# Reshaping a nanobody's interface with a DUF982 protein

The starting design was a 117-residue nanobody set against a DUF982 domain-containing protein from Phyllobacterium. All structures and binding effects described here were predicted by computation, not measured at the bench.

Target sequence: MIGAEFPIITVLLADGTTTHRIVSIGQAVDFLVNYWPSERDDRYAIAQQACRDALKGNCSIAAARAAFIDAAREAGIFVDYGFSRRGL

Starting nanobody: QVQLVESGGGLVQAGDSLRLSCAASGRTSNIYRMGWFRQAPGKERERVASISWSGDDIDYADSVKGRFTISRDNAKRTLYLQMNTLKPEDTAVYYCAAEDSSGNIYWGQGTQVTVSS

Predicted starting complex, target first:
């Protein structure tokens, strides 16, 4: 992936304090499947399907990213602390 | 896991200096960058300064350039923020942060800095 195809997403981990940077669609899928810290509400299912489809090339990365952010906001884990692409 | 504990905050007057410290413990071998963030009431948390583990790459928010200095002491696993010429707009809770190679960012509990006019 070249350039800003997947602008970073920052989310809270299950401890409620540690944050995690997601910089690819693969990392988004991994987080949804293995590290999702809250109830899997309606937008979770949409995000998981969109991100899996994007990983297979069946959905745009931008649409999957937007679906992930919607699910993260619904779950209360989306944060924006002004991180740069290089992290802190 | 990495634990971060800030200290050195307090109530001071405009023009004063404070030095914040952040003690790091736990599994720090994978930490590649540390920084200071702050959060004023009703605002989002924002970066103040960051420094690479090697010390070679330092970044400051425009609002603090020339007044604040970030530094590290690797032997003591401690991050510092020297804050000079403090202004009321610097009032915030200041957080220490450390980022590991997996993209996890660990945070301290924060230390209050209050600058009165």
């Amino acid at each position: 992936m070249i350039g800003a195809e997947f602008p970073i997403i920052t989310v809270l981990l299950a401890d409620g304090t540690t944050t995690h940077r997601i910089v690819s669609i693969g990392q988004a899928v991994d987080f949804l499947v293995n590290y999702w810290p809250s109830e899997r509400d309606d937008r979770y299912a949409i995000a998981q399907q969109a991100c899996r489809d994007a990983l297979k090339g069946n959905c745009s990365i931008a649409a999957a990213r937007a679906a992930f952010i919607d699910a993260a906001r619904e779950a209360g884990i989306f944060v924006d602390y002004g991180f740069s692409r290089r992290g802190l | 896991q990495v634990q971060l504990v800030e200290s050195g905050g307090g109530l001071v007057q405009a023009g004063d200096s404070l030095r914040l410290s952040c003690a790091a413990s736990g599994r720090t071998s994978n930490i590649y960058r540390m920084g200071w963030f702050r959060q004023a009431p009703g605002k989002e948390r924002e970066r103040v300064a960051s420094i690479s583990w090697s010390g070679d790459d330092i970044d400051y928010a425009d609002s603090v350039k020339g007044r604040f200095t970030i530094s590290r002491d690797n032997a003591k696993r401690t991050l510092y923020l020297q804050m000079n010429t403090l202004k009321p707009e610097d009032t915030a809770v200041y957080y220490c942060a450390a980022e590991d190679s997996s993209g996890n960012i660990y945070w301290g509990q924060g230390t209050q800095v209050t600058v009165s006019s």

Residues are numbered sequentially along each chain, without an antibody numbering scheme. The binder's CDR3 paired backbone to backbone with the target strand carrying Thr19 and Arg21. Binder framework residues Phe37, Arg45 and Trp107 covered target Tyr81 and Phe83, while all three CDRs met target Leu88. Each step applied swaps to the reference, the best design up to that point.

## The CDRs around target Arg21 and Leu88

The first step was R33L+E99D+G103R. Binder Arg33 and Glu99 had both held target Leu88, with Arg33 close to the like-charged target Arg86 and Glu99 salt-bridged to target Arg21. Gly103 had bonded to Arg21 through its backbone. Following these swaps, the complex was predicted to be more stable, and the variant became the reference. Leu33 removed the charge conflict, Asp99 kept the salt bridge, and Arg103 reached target His20, Val23 and Gln27. Any of these could have helped.

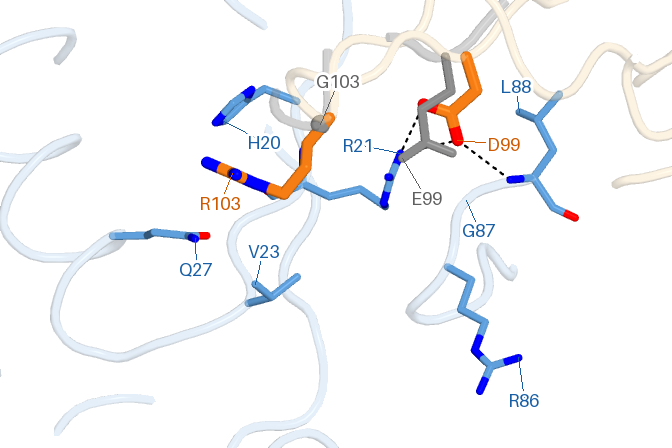
G103R and E99D near target His20, Arg21, Val23, Gln27 and Leu88, with old side chains gray, new ones orange and target residues blue. Here and below, any dashes link polar atoms that lie close in one sampled model; the text goes by what most predictions agree on, which may be fewer bonds.

Next came L33N+N104D, where Leu33 had rested on target Leu88 and Asn104 had hydrogen-bonded to target His20. With these swapped in, the nanobody ended up a weaker predicted binder. Asp104 preserved its contacts, but Asn33 only grazed Leu88, and binder Tyr32 lost its hydrogen bonds. A polar amide probably made a poor partner for leucine.

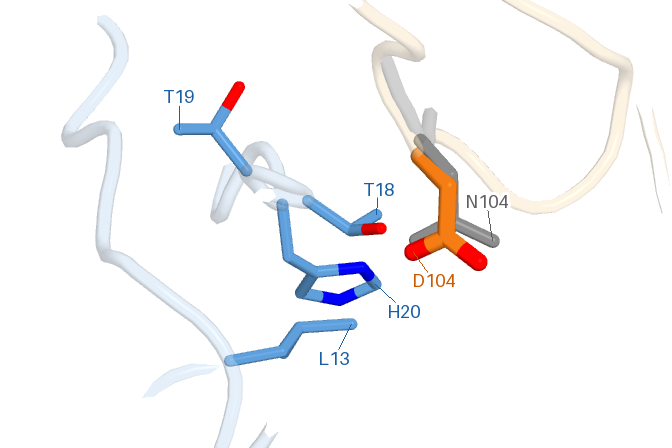
N104D beside target Thr18, Thr19 and His20.

Y32W+D99F replaced Tyr32, which hydrogen-bonded to target Arg21 and the Arg86 backbone, and Asp99, the salt-bridge partner of Arg21. The prediction suggested that this pair rendered the binder far less potent than the reference. No reliable pose emerged; added bulk and lost charge were both possible causes.

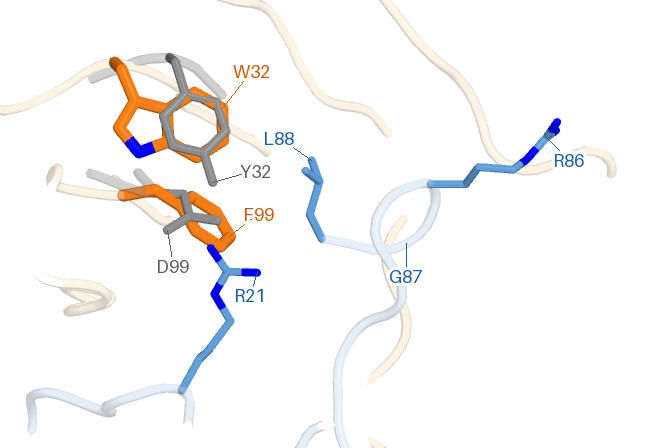
D99F and Y32W with target Arg21, Arg86 and Leu88.

S50L+D99L changed two residues that lay against target Leu88, one also paired with Arg21. With the reference as baseline, it lowered predicted affinity sharply. The binder could not be placed with confidence, suggesting that extra hydrophobic surface was no substitute for the salt bridge.

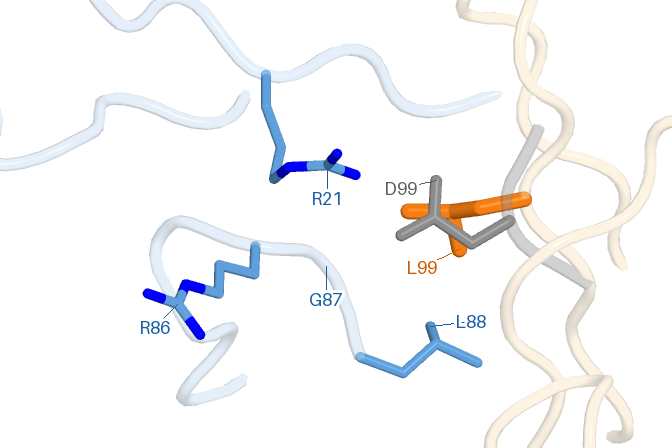
D99L overlaid on the reference pose, near target Arg21 and Leu88.

In S102E+I105R, Ser102 had only brushed target His20, while Ile105 had bonded to the target Thr19 backbone and packed against Phe83 and Leu88. The resulting complex was computed to be less stable. The pose shifted, and Arg105 left Phe83 and sat near target Arg21, where repulsion was likely. Glu102 added no appreciable contact.

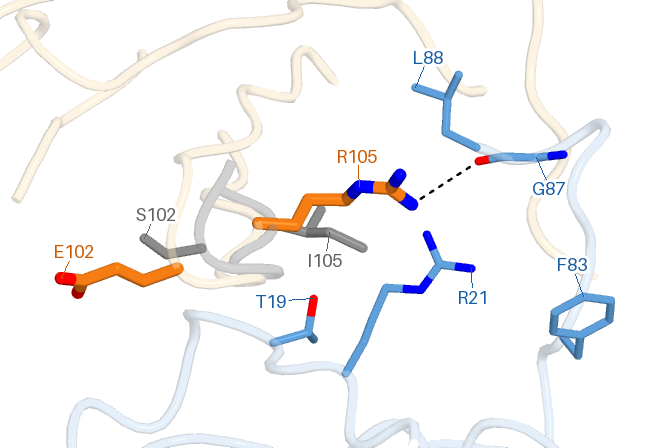
I105R and S102E with target Thr19, Arg21, Phe83 and Leu88.

Y32F+L33I removed the hydroxyl of Tyr32, which bonded to target Arg21 and Arg86, and reshaped the side chain resting on Leu88. Swapping these in gave a weaker binder in the model. Ile33 gained target Phe83, but Phe32 made neither hydrogen bond and several binder residues released Leu88. The lost polar contacts may have outweighed the new packing.

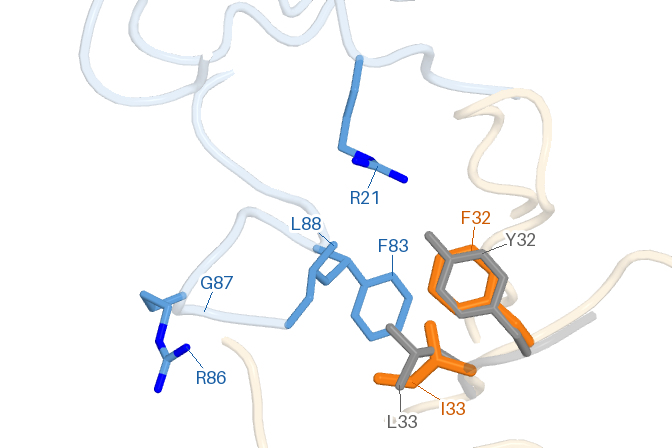
L33I and Y32F near target Arg21, Phe83, Arg86 and Leu88.

D99I altered only the aspartate that touched target Arg21 and Leu88. By prediction, it left the binder far less potent than the reference, and no dependable pose was found. This single swap pointed to the carboxylate as an anchor for the interface.

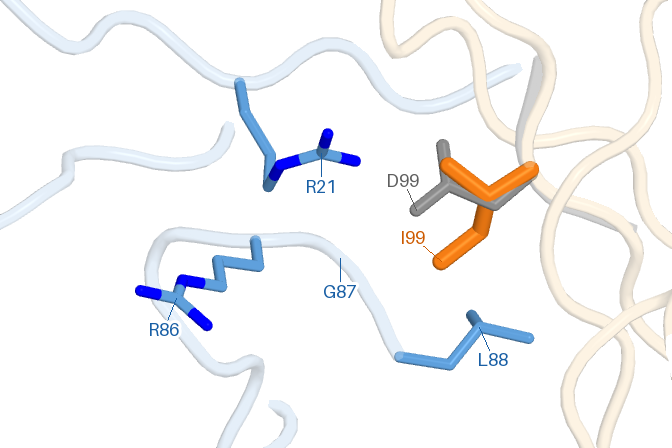
D99I overlaid on the reference pose, beside target Arg21 and Leu88.

L33N+D99P+I105R changed three residues touching target Leu88, including the partners of Arg21 and Phe83. Against the reference, modelled affinity fell steeply. The pose was undetermined, so the effects could not be separated, though the salt-bridging acid was again absent.

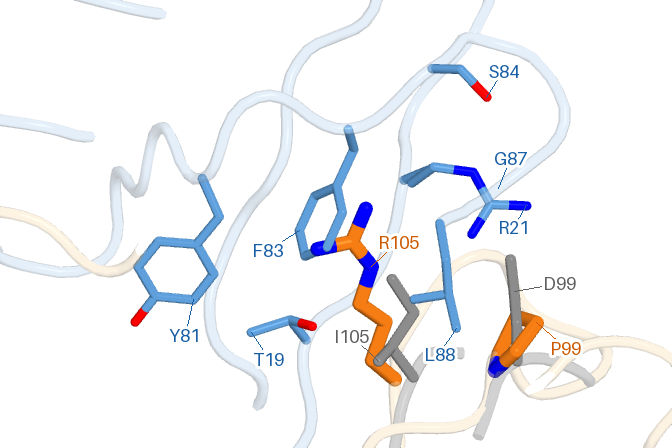
I105R and D99P overlaid on the reference pose, with target Thr19, Arg21, Phe83 and Leu88.

## CDR3 along the target strand and Phe83

R103Q+I105T replaced Arg103, which spanned target His20, Arg21, Val23 and Gln27, and Ile105, which lay on Phe83 and Leu88. Following these swaps, the complex was predicted to be more stable, and this became the reference. Gln103 kept the bonds to Arg21 and Gln27 without bringing a positive charge near Arg21, and Thr105 added a hydrogen bond to that arginine. The pose shifted, moving binder packing from Leu88 toward Phe83 and breaking the Tyr32 bonds. Neither swap could be credited alone.

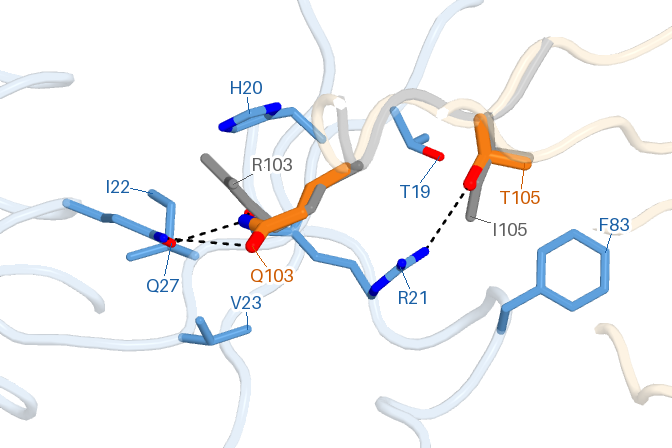
R103Q and I105T with target Thr19, His20, Arg21, Val23, Gln27 and Phe83.

S50Q+A97V+D99Q followed. Ser50 had skimmed target Phe83, Ala97 and Asp99 had packed on it, and Asp99 had still paired with Arg21. With these swapped in, the design ended up a much weaker predicted binder. Gln50 reached the target Leu88 backbone, but Val97 made no lasting contact and binder Gln103 lost target Val23 and Gln27. Gln99 hydrogen-bonded to Arg21, probably a poor replacement for a charge pair.

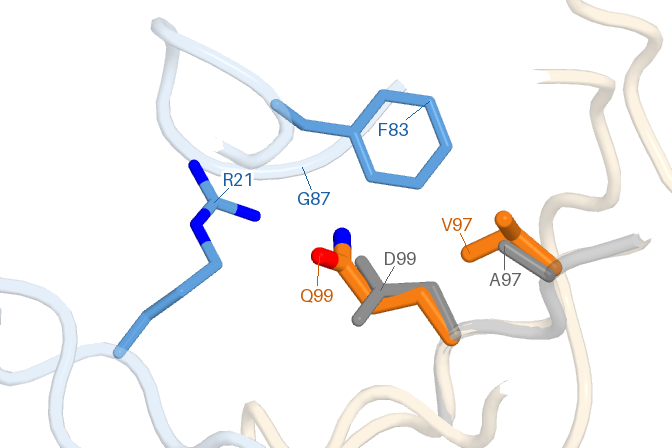
D99Q and A97V near target Arg21 and Phe83.

L33I+T105F changed two residues resting on target Phe83, with Thr105 also bonded to Thr19 and Arg21. The calculation suggested this made the binder far less potent than the reference. It yielded no trustworthy pose; a phenyl ring may have been too large beside the paired strands.

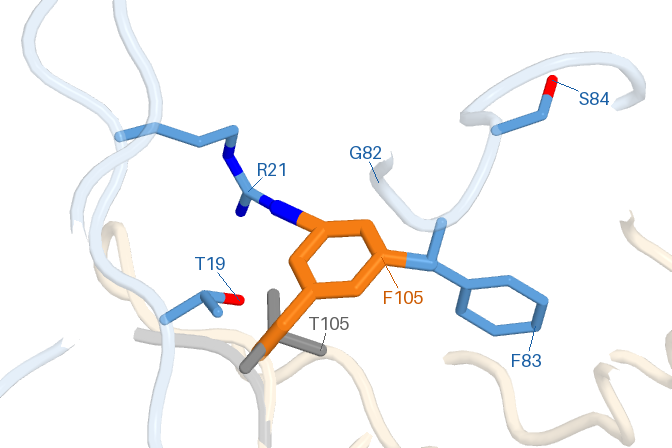
T105F with target Thr19, Arg21 and Phe83.

T105L changed that same threonine alone. Relative to the reference, it greatly lowered predicted affinity. Leu105 kept the backbone bond to target Thr19 but lost the bond to Arg21, and the pose slid back toward Leu88, taking binder Leu33 and Ala97 off Phe83. Since isoleucine had been tolerated, shape probably mattered: isoleucine and threonine both branch at the beta carbon, which suits a strand.

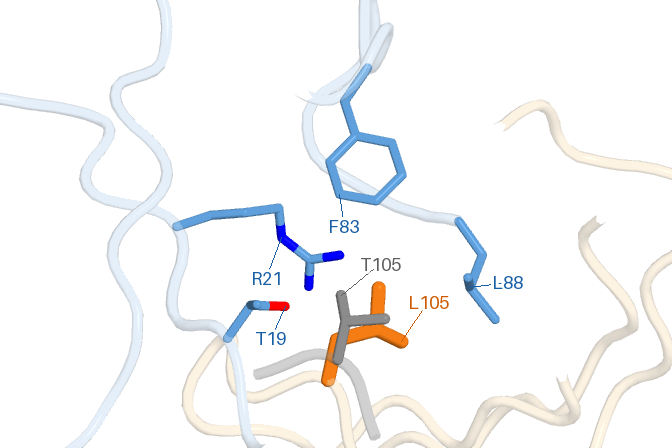
T105L among target Thr19, Arg21, Phe83 and Leu88.

## CDR1 and the residues surrounding target Phe83

Y32H replaced a tyrosine that by now scarcely reached target Arg86. Following this swap, the complex was computed to be more stable, and it was carried forward as the reference. His32 packed against Arg86 and hydrogen-bonded to it, presumably because the compact polar ring fitted there and could accept a bond. Binder Thr105 lost its bond to target Arg21, so that contact appeared dispensable.

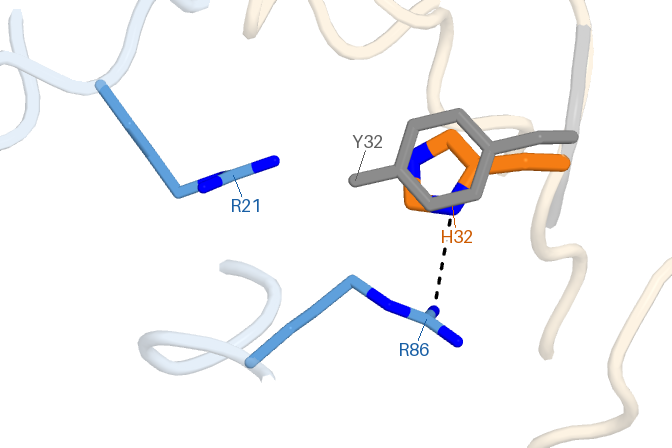
Y32H with target Arg21 and Arg86.

G35L+D99F+T105Q changed Gly35, at the fringe of target Phe83, and the two residues that packed on that ring while holding Arg21 and Thr19. These swaps produced a far weaker binder in the prediction. No credible pose remained, consistent with loss of the acid, though crowding may have contributed.

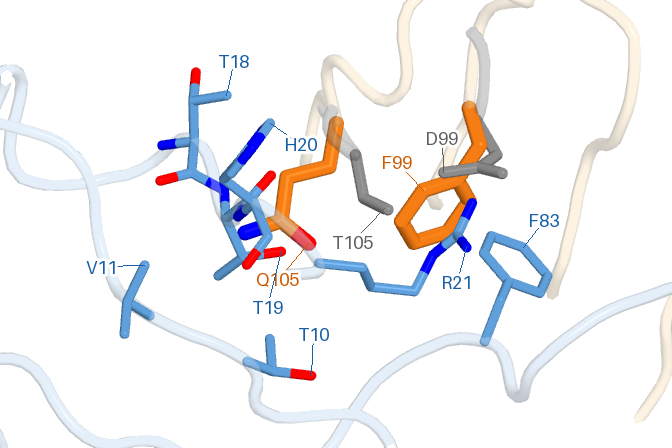
T105Q and D99F overlaid on the reference pose, near target Thr19, Arg21 and Phe83.

T105Q alone replaced the threonine touching target Thr19 and Phe83. The model indicated that it rendered the binder less potent than the reference. Gln105 actually added hydrogen bonds to Thr19 and the Phe83 backbone, so the contacts did not explain the result. A flexible side chain without beta branching may have supported the strand less well.

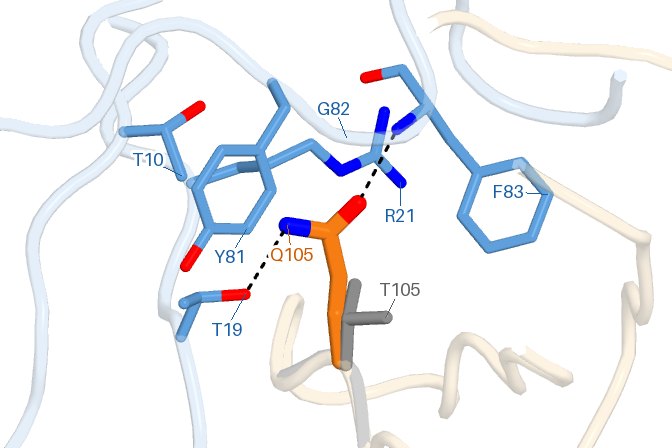
T105Q beside target Thr19, Arg21 and Phe83.

L33M+A97L+T105G changed three residues packed on target Phe83, with Leu33 also touching Arg86. With the reference as baseline, it cut expected affinity heavily. Met33 and Leu97 stayed on Phe83, but Met33 lost Arg86, and Gly105 held only Thr19. Glycine may have loosened the strand while leaving part of Phe83 uncovered.

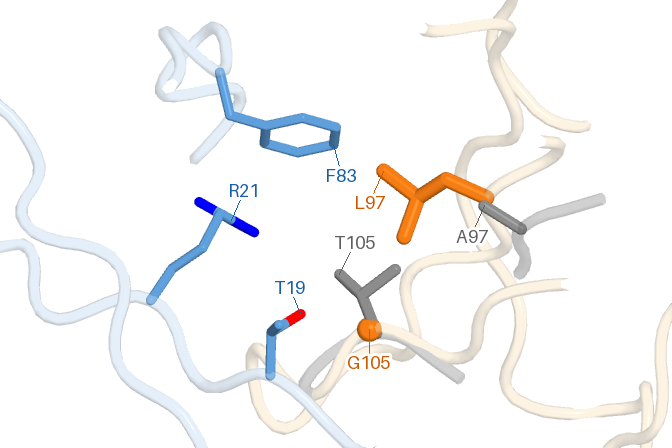
T105G and A97L with target Thr19, Arg21 and Phe83.

D99T replaced the aspartate paired with target Arg21 and resting on Phe83. Following it, the complex was predicted to be far less stable. Thr99 hardly reached Arg21, the pose moved, and binder Gln103 lost hydrogen bonds to target His20, Arg21 and Gln27. The salt bridge apparently helped position the whole loop.

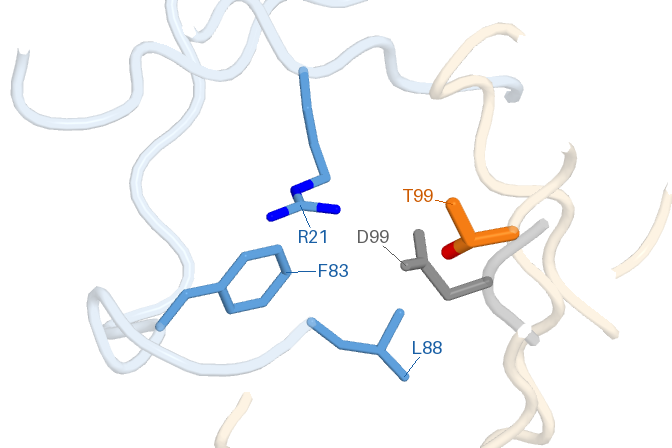
D99T near target Arg21, Phe83 and Leu88.

## The assembled interface

The best design carried Y32H+R33L+E99D+G103Q+I105T. It was predicted to bind far better than the start, with a confidently modelled interface.

Final nanobody: QVQLVESGGGLVQAGDSLRLSCAASGRTSNIHLMGWFRQAPGKERERVASISWSGDDIDYADSVKGRFTISRDNAKRTLYLQMNTLKPEDTAVYYCAADDSSQNTYWGQGTQVTVSS

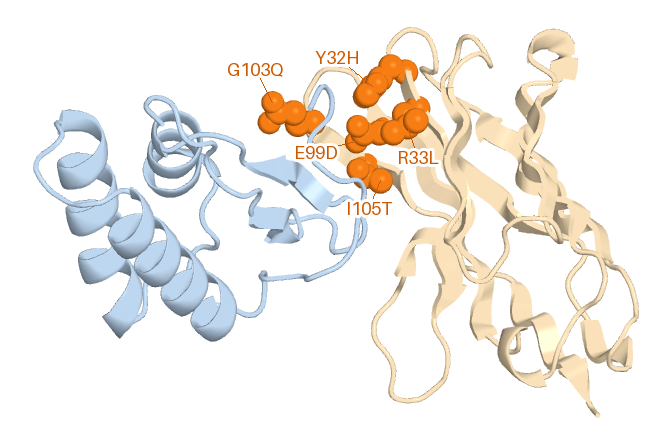
The final complex, with the target pale blue, the binder pale orange and side chains differing from the start as orange spheres.

The predictions favored, above all, an acid at binder position 99 facing target Arg21. Every neutral replacement came with a large predicted loss, including isoleucine and threonine tried alone. They also favored CDR3 pairing with the target strand, with a small beta-branched threonine at 105 and a long polar side chain at 103 reaching target Val23 and Gln27.

Target Phe83 was best covered by binder Leu33, Phe37 and Ala97, with Trp107 on neighboring Tyr81, while target Arg86 suited histidine at 32. Positive charge at 33 or 105, beside the target's arginines, looked worth avoiding, although those cases involved combined swaps. At 105, the predictions disfavored leucine and glutamine, even when they brought new contacts.